Mutating an antibody Fv against a trypanosome yippee-like protein

The target was the yippee-like protein of Trypanozoon: MVQRIRVLHCGVDSYGCGHCGAYFCDKSDVISRNFNGKFGKAYLVSRCFNFYFGPAEEKELMTGKHIVRDAFCSNCDSYFGWTYDFAYEDKERYKVSRFVVERQLLQAIAAGPAAGS

The starting Fv, with heavy (H:) and light (L:) chains each numbered sequentially: VH: EVQLQQSGAELVKPGASVKLSCTASGFTSKILSLHWVKQRPEKGLEWIGRIRRSDGSIKYDPKFQDKATITADTSSNTAYLQLSSLTSEDTAVYYCAGQNKFGLAYWGQGTTLTVSS VL: DIQMTQSPASLSASVGETVTITCRASGNSRNFFAWYQQKQGKSPQLLVYNINNLADGVPSRFSGSGSGTQYSLKINSLQPEDFGSYYCQHWYNGYFTFGGGTKLEIK

All structures and binding effects described here are computational predictions, not laboratory measurements.

In step 1, under H:L32F/H:G56W/H:K101P/L:N93D, predicted binding was far worse than for the starting design, which remained the template. H:Leu32 in CDR-H1 and H:Lys101 in CDR-H3 had both rested against the target's Phe72, and the lysine had formed a salt bridge with Asp70. Proline cannot supply that charge, but the variant could not be placed reliably, so no single mutation could be blamed.

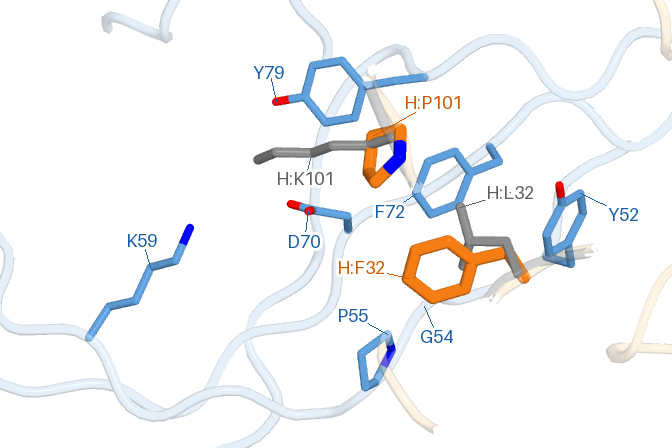
H:K101P and H:L32F overlaid on the earlier pose near Asp70 and Phe72, with old side chains gray, new ones orange and target residues blue. Throughout, dashed lines are the polar contacts of just the one model drawn; a bond that most other predictions lack is treated as absent in the text.

In step 2, the H:S57F variant was set against the template, and its predicted binding was superior. The CDR-H2 serine had made no steady contact, whereas phenylalanine lay against the target's Val2, Gln3 and Arg4. The ring probably helped by covering surface that serine could not reach. This variant became the template.

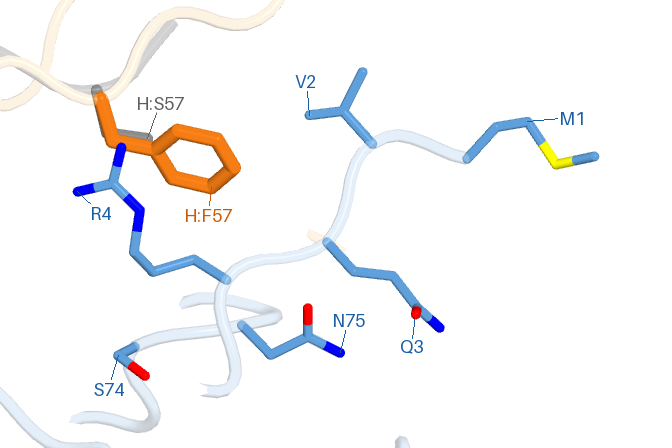
H:S57F beside target Val2, Gln3 and Arg4.

In step 3, modeling suggested that L:W91D loosened binding. The CDR-L3 tryptophan had lacked a steady partner, while aspartate touched the target's His19 and hydrogen-bonded to it through its own backbone. H:Lys30 also gained a salt bridge with Glu57, although H:Ser54 lost contact with Tyr52. These contacts did not readily explain the decline, and the mutation was dropped.

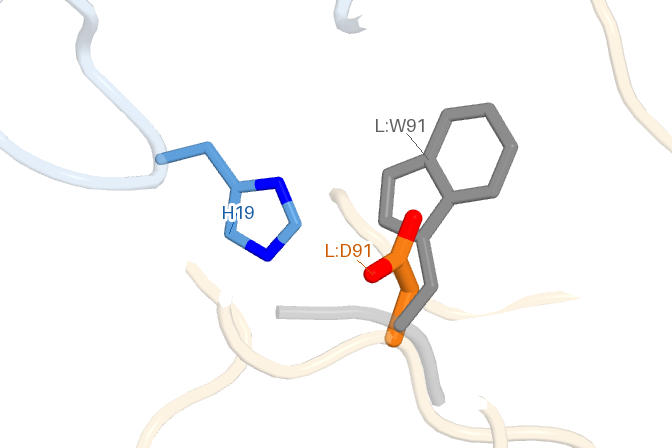
L:W91D beside target His19, with the old binder overlaid on the new pose.

In step 4, H:L32S/H:F57I/H:K59R/L:F32A strongly disfavored predicted binding, and the template stayed. Isoleucine lost the ring's contacts with target residues Val2 through Arg4, and arginine only grazed Asn75, whose backbone H:Lys59 had hydrogen-bonded. The smaller residues at H:32 and L:32 still reached Phe72 and His19, respectively. Weakened CDR-H2 contacts were a plausible cause, though not an isolated one.

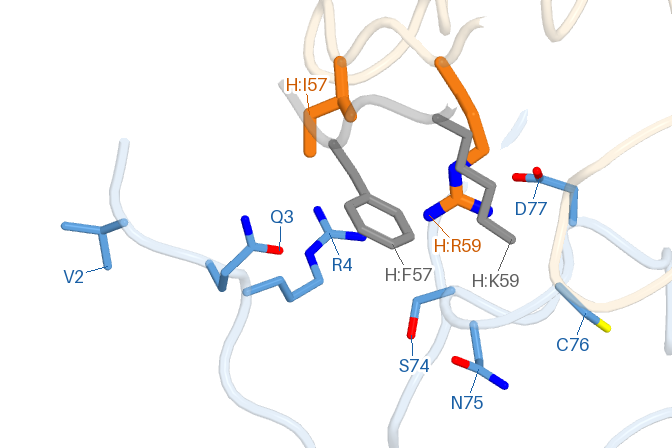
H:F57I and H:K59R near target Val2, Gln3, Arg4 and Asn75.

In step 5, computed affinity after H:S29E/H:S33N/L:F32Y/L:W91D stood above that of the template, and all four mutations were carried forward. In CDR-H1, H:Glu29 settled against the target's Pro55, which serine had only brushed, and H:Asn33 added a hydrogen bond to Asp77. L:Tyr32 preserved the aromatic contact with His19, and L:Asp91 engaged that histidine as in step 3. A mutation that had hurt alone could thus belong to a favorable combination.

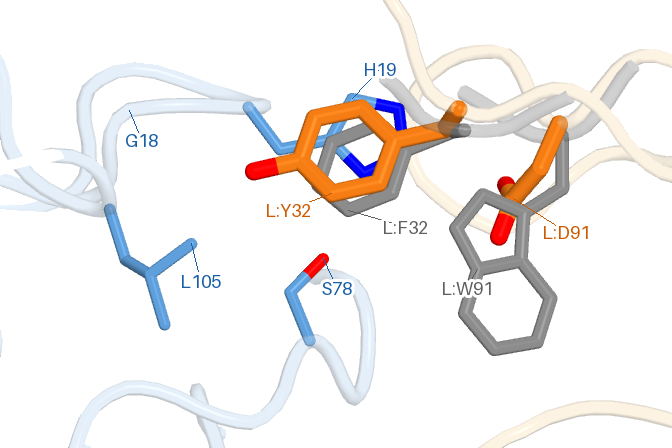
L:F32Y and L:W91D near target His19 and Ser78, with the old binder overlaid on the new pose.

In step 6, with H:R52Y/H:K101E/L:Y49D/L:Y92M, predicted recognition of the target was much poorer, and the variant was discarded. No dependable pose emerged. In the template, H:Arg52 had formed a salt bridge with Asp77, lain against Tyr52 and Ser74, and hydrogen-bonded to the Ser74 backbone. Tyrosine removed its charge, while glutamate at H:101 would have faced the like-charged Asp70. Either change could have been costly.

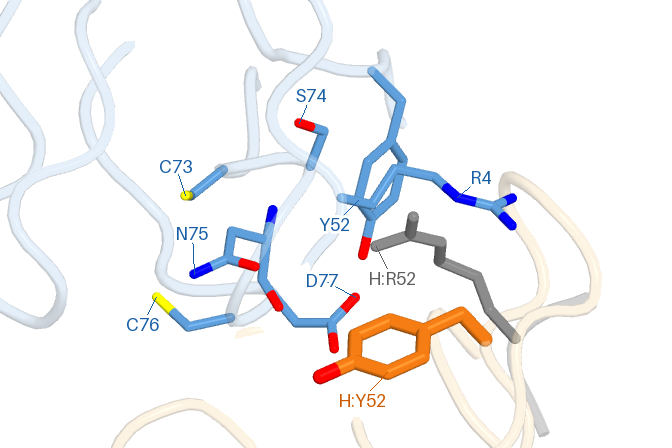
H:R52Y overlaid on the earlier pose near target Tyr52, Ser74 and Asp77.

In step 7, under H:E29F/H:F57D/L:R30G/L:D91W, modeled binding was far worse, so the template was kept. H:Asp57 formed a salt bridge with the target's Arg4 but gave up the ring's broad packing. L:Gly30 lost the arginine's contact with His19, and the restored L:Trp91 lay against Asp77 instead of His19. H:Phe29 still touched Pro55. The new charge pair apparently could not offset the combined losses.

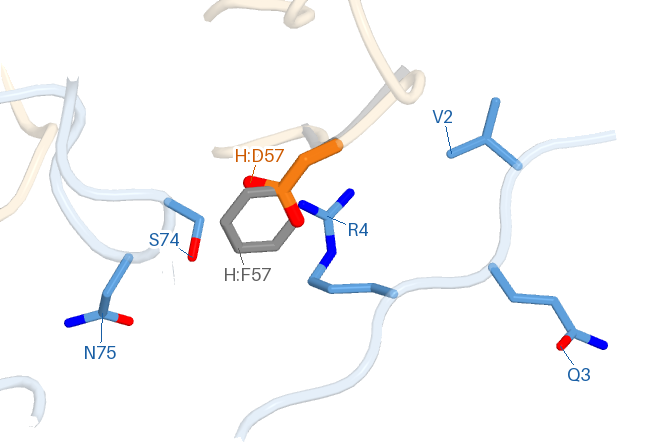
H:F57D beside target Val2, Gln3 and Arg4.

In step 8, the H:S54V/L:N53D/L:N93V/L:F96Y variant was compared with the template, and its predicted binding proved superior. H:Val54 packed against the target's Tyr52, which serine had scarcely reached, and L:Asp53 in CDR-L2 paired with Lys38. L:Val93 kept the backbone hydrogen bond to His19 while fitting against Met1, His19 and Cys20. L:Tyr96, like the phenylalanine before it, had no steady contact. Added nonpolar packing and a complementary charge probably shared the credit, and all four mutations entered the template.

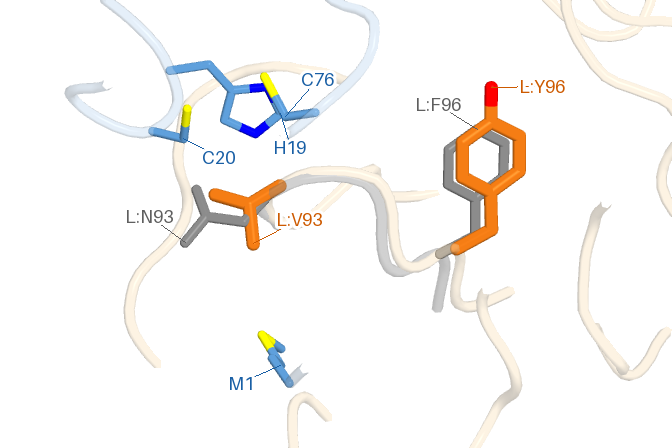
L:N93V and L:F96Y near target Met1, His19 and Cys20.

In step 9, the model indicated that H:E29N/H:R52K/L:D91N/L:Y95N greatly loosened binding, and none was adopted. The pose was too uncertain to read new contacts. Lysine retains the charge of H:Arg52 but lacks the flat guanidinium group that can bond in several directions. L:Tyr95 had also covered the target's Met1 and hydrogen-bonded to the Val2 backbone, which the shorter asparagine might not manage.

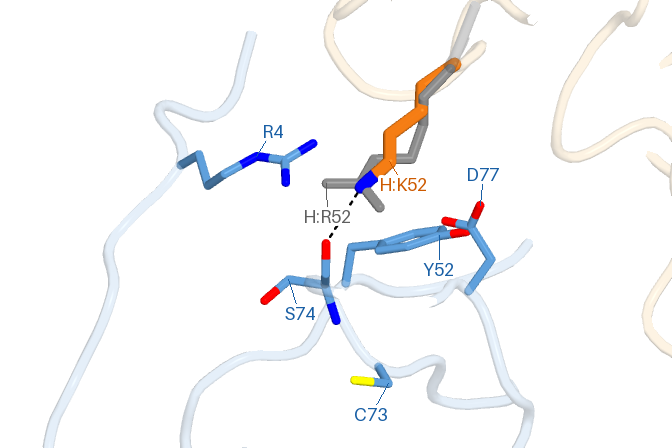
H:R52K with target Tyr52, Ser74 and Asp77.

In step 10, L:R30K/L:Y92F/L:V93P/L:Y95H sharply disfavored computed binding and was set aside. The three altered CDR-L3 residues all lost contact with the target's Met1. Proline, which has no backbone NH, also lost the hydrogen bond to His19, and L:Lys30 bonded to the backbone of Gly18 instead of His19. H:Phe57 slipped off Val2 and Gln3, suggesting that the two chains held the target's N-terminus jointly.

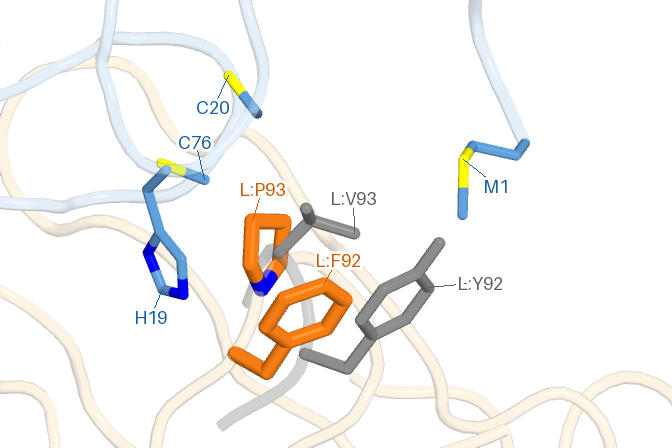
L:V93P and L:Y92F near target Met1, His19 and Cys20.

In step 11, predicted affinity after H:D55T stood far below that of the template, which was retained. The CDR-H2 aspartate had formed a salt bridge with the target's Arg4, whereas threonine found no steady partner. The pose shifted, and H:Arg52, H:Val54 and H:Phe57 lost packing against Ser74, Tyr52 and Val2, respectively. This lone mutation suggested that the aspartate anchored the loop, perhaps partly by offsetting repulsion between H:Arg52 and the nearby Arg4.

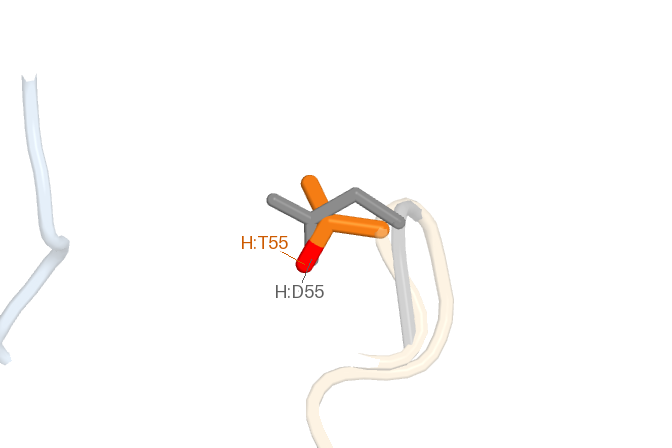
H:D55T with the old binder overlaid on the new pose and no target residue close enough to draw.

In step 12, in the H:D55K/H:K101V/L:V93S/L:Y95M variant, modeled recognition was much poorer, and the template stood. No trustworthy pose was obtained. Lysine at H:55 would have met the target's Arg4 with a like charge, and valine at H:101 could not pair with Asp70. The light-chain mutations also replaced side chains that had covered Met1, leaving several possible causes.

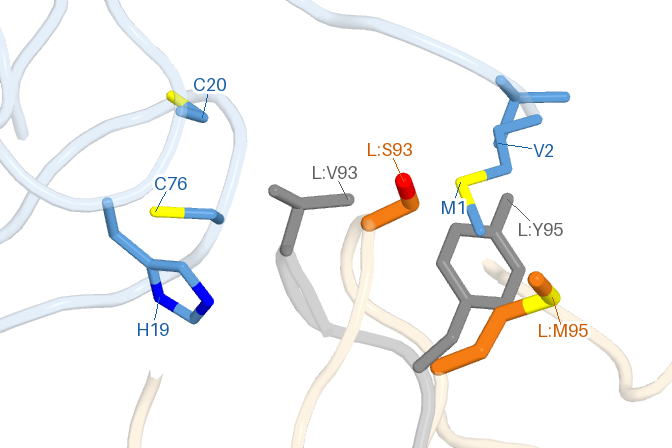
L:V93S and L:Y95M overlaid on the earlier pose near target Met1, Val2 and His19.

In step 13, under H:D55G/H:F57D/L:Y32Q/L:Y49K, predicted binding was far worse, and the variant was rejected. Glycine gave up the salt bridge to the target's Arg4, and this time H:Asp57 formed none, so moving the acid along the loop did not preserve the pairing. L:Gln32 gained hydrogen bonds to His19 and Ser78, evidently too little to compensate. Framework L:Lys49 lost the tyrosine's faint contact with Lys38.

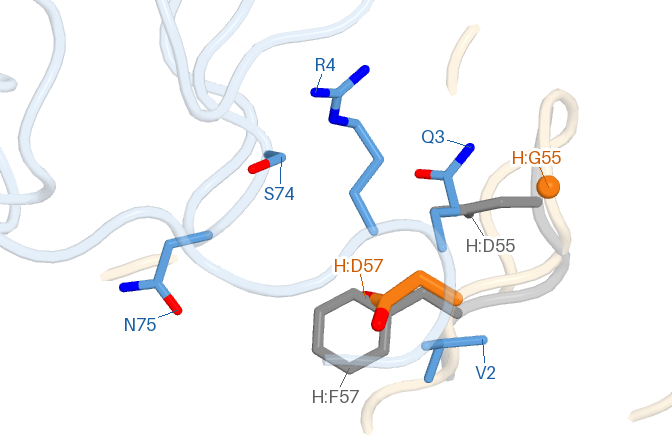
H:F57D and H:D55G near target Val2, Gln3 and Arg4.

In step 14, the H:L32D/L:Y92W/L:V93G/L:Y95M variant was weighed against the template, and its computed binding was far inferior. It gave no credible pose and was not kept. Aspartate would be a poor substitute for leucine against the target's nonpolar Phe72, and glycine removed the side chain that had fitted against Met1, His19 and Cys20. Neither explanation was tested separately.

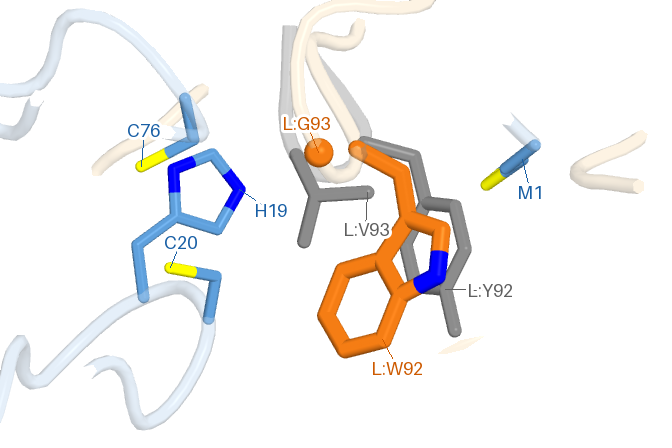
L:V93G and L:Y92W overlaid on the earlier pose near target Met1, His19 and Cys20.

In step 15, the modeled complex suggested that L:V93Y loosened binding, so valine stayed. Tyrosine touched the same target residues, Met1, His19 and Cys20, and kept the backbone hydrogen bond, but L:Arg30 no longer packed against His19. The larger ring may have crowded the site without reaching anything new.

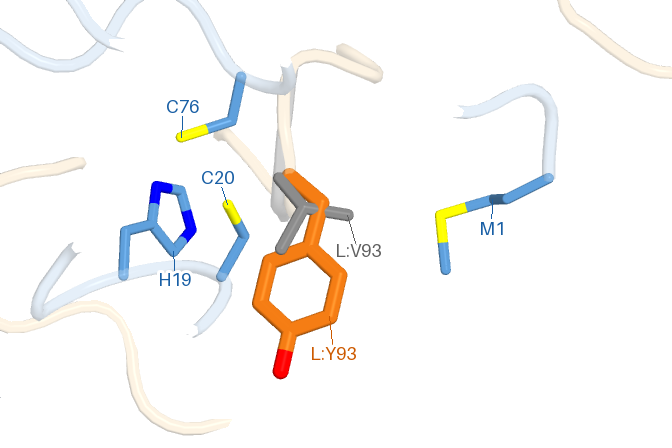
L:V93Y beside target Met1, His19 and Cys20.

In step 16, L:D91N disfavored predicted binding and was not adopted. Asparagine kept the backbone hydrogen bond to the target's His19 and added one to the Cys76 backbone, but stopped packing against the histidine. Elsewhere, H:Lys101 left Tyr79 and gained a salt bridge with Glu57, while L:Tyr96 bonded to Asp77. In this background, the aspartate's charge or fit beside His19 seemed to matter more than the added polar contacts.

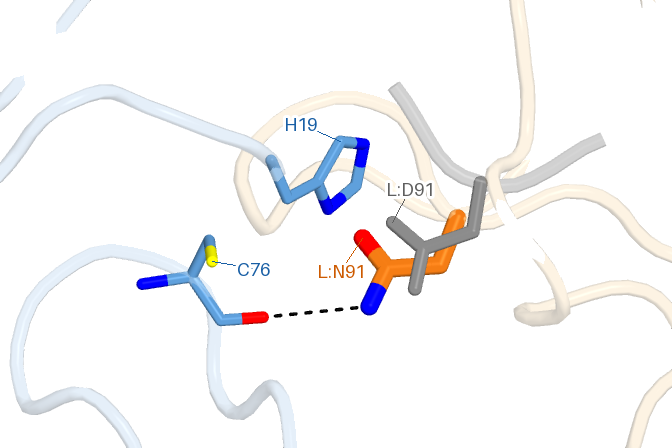
L:D91N beside target His19 and Cys76.

The best design overall was the template from step 8, predicted to bind far better than the start and with a confidently modeled interface. It carried H:S29E/H:S33N/H:S54V/H:S57F/L:F32Y/L:N53D/L:W91D/L:N93V/L:F96Y.

Its sequence was: VH: EVQLQQSGAELVKPGASVKLSCTASGFTEKILNLHWVKQRPEKGLEWIGRIRRVDGFIKYDPKFQDKATITADTSSNTAYLQLSSLTSEDTAVYYCAGQNKFGLAYWGQGTTLTVSS VL: DIQMTQSPASLSASVGETVTITCRASGNSRNYFAWYQQKQGKSPQLLVYNINDLADGVPSRFSGSGSGTQYSLKINSLQPEDFGSYYCQHDYVGYYTFGGGTKLEIK

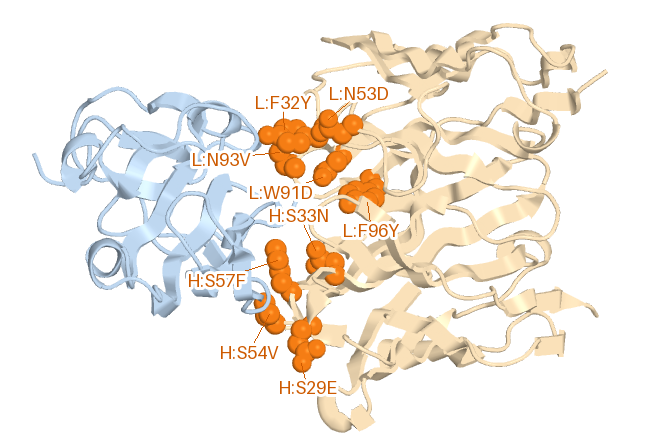
The final complex, with the target pale blue, the binder pale orange and side chains that differ from the start as orange spheres.

The predictions favored, most clearly, an aspartate at H:55 to pair with the target's Arg4 and an aromatic ring at H:57 to cover Val2 through Arg4. Around His19, they preferred compact valine to tyrosine at L:93, and aspartate to asparagine at L:91, although that aspartate was unfavorable when introduced alone.

On less direct evidence, they favored H:Arg50, H:Arg52 and H:Asn33 around the target's Asp77, H:Lys59 at the Asn75 backbone, H:Lys101 opposite Asp70, and L:Asp53 opposite Lys38. Packing came from nonpolar H:Leu32 on Phe72 and H:Val54 on Tyr52, from L:Arg30 and L:Tyr32 on His19, and from L:Tyr92 and L:Tyr95 on Met1. The changes to avoid were removing or reversing the paired charges, uncovering the target's N-terminus, adding bulk at L:93, and trading close packing for extra polar contacts.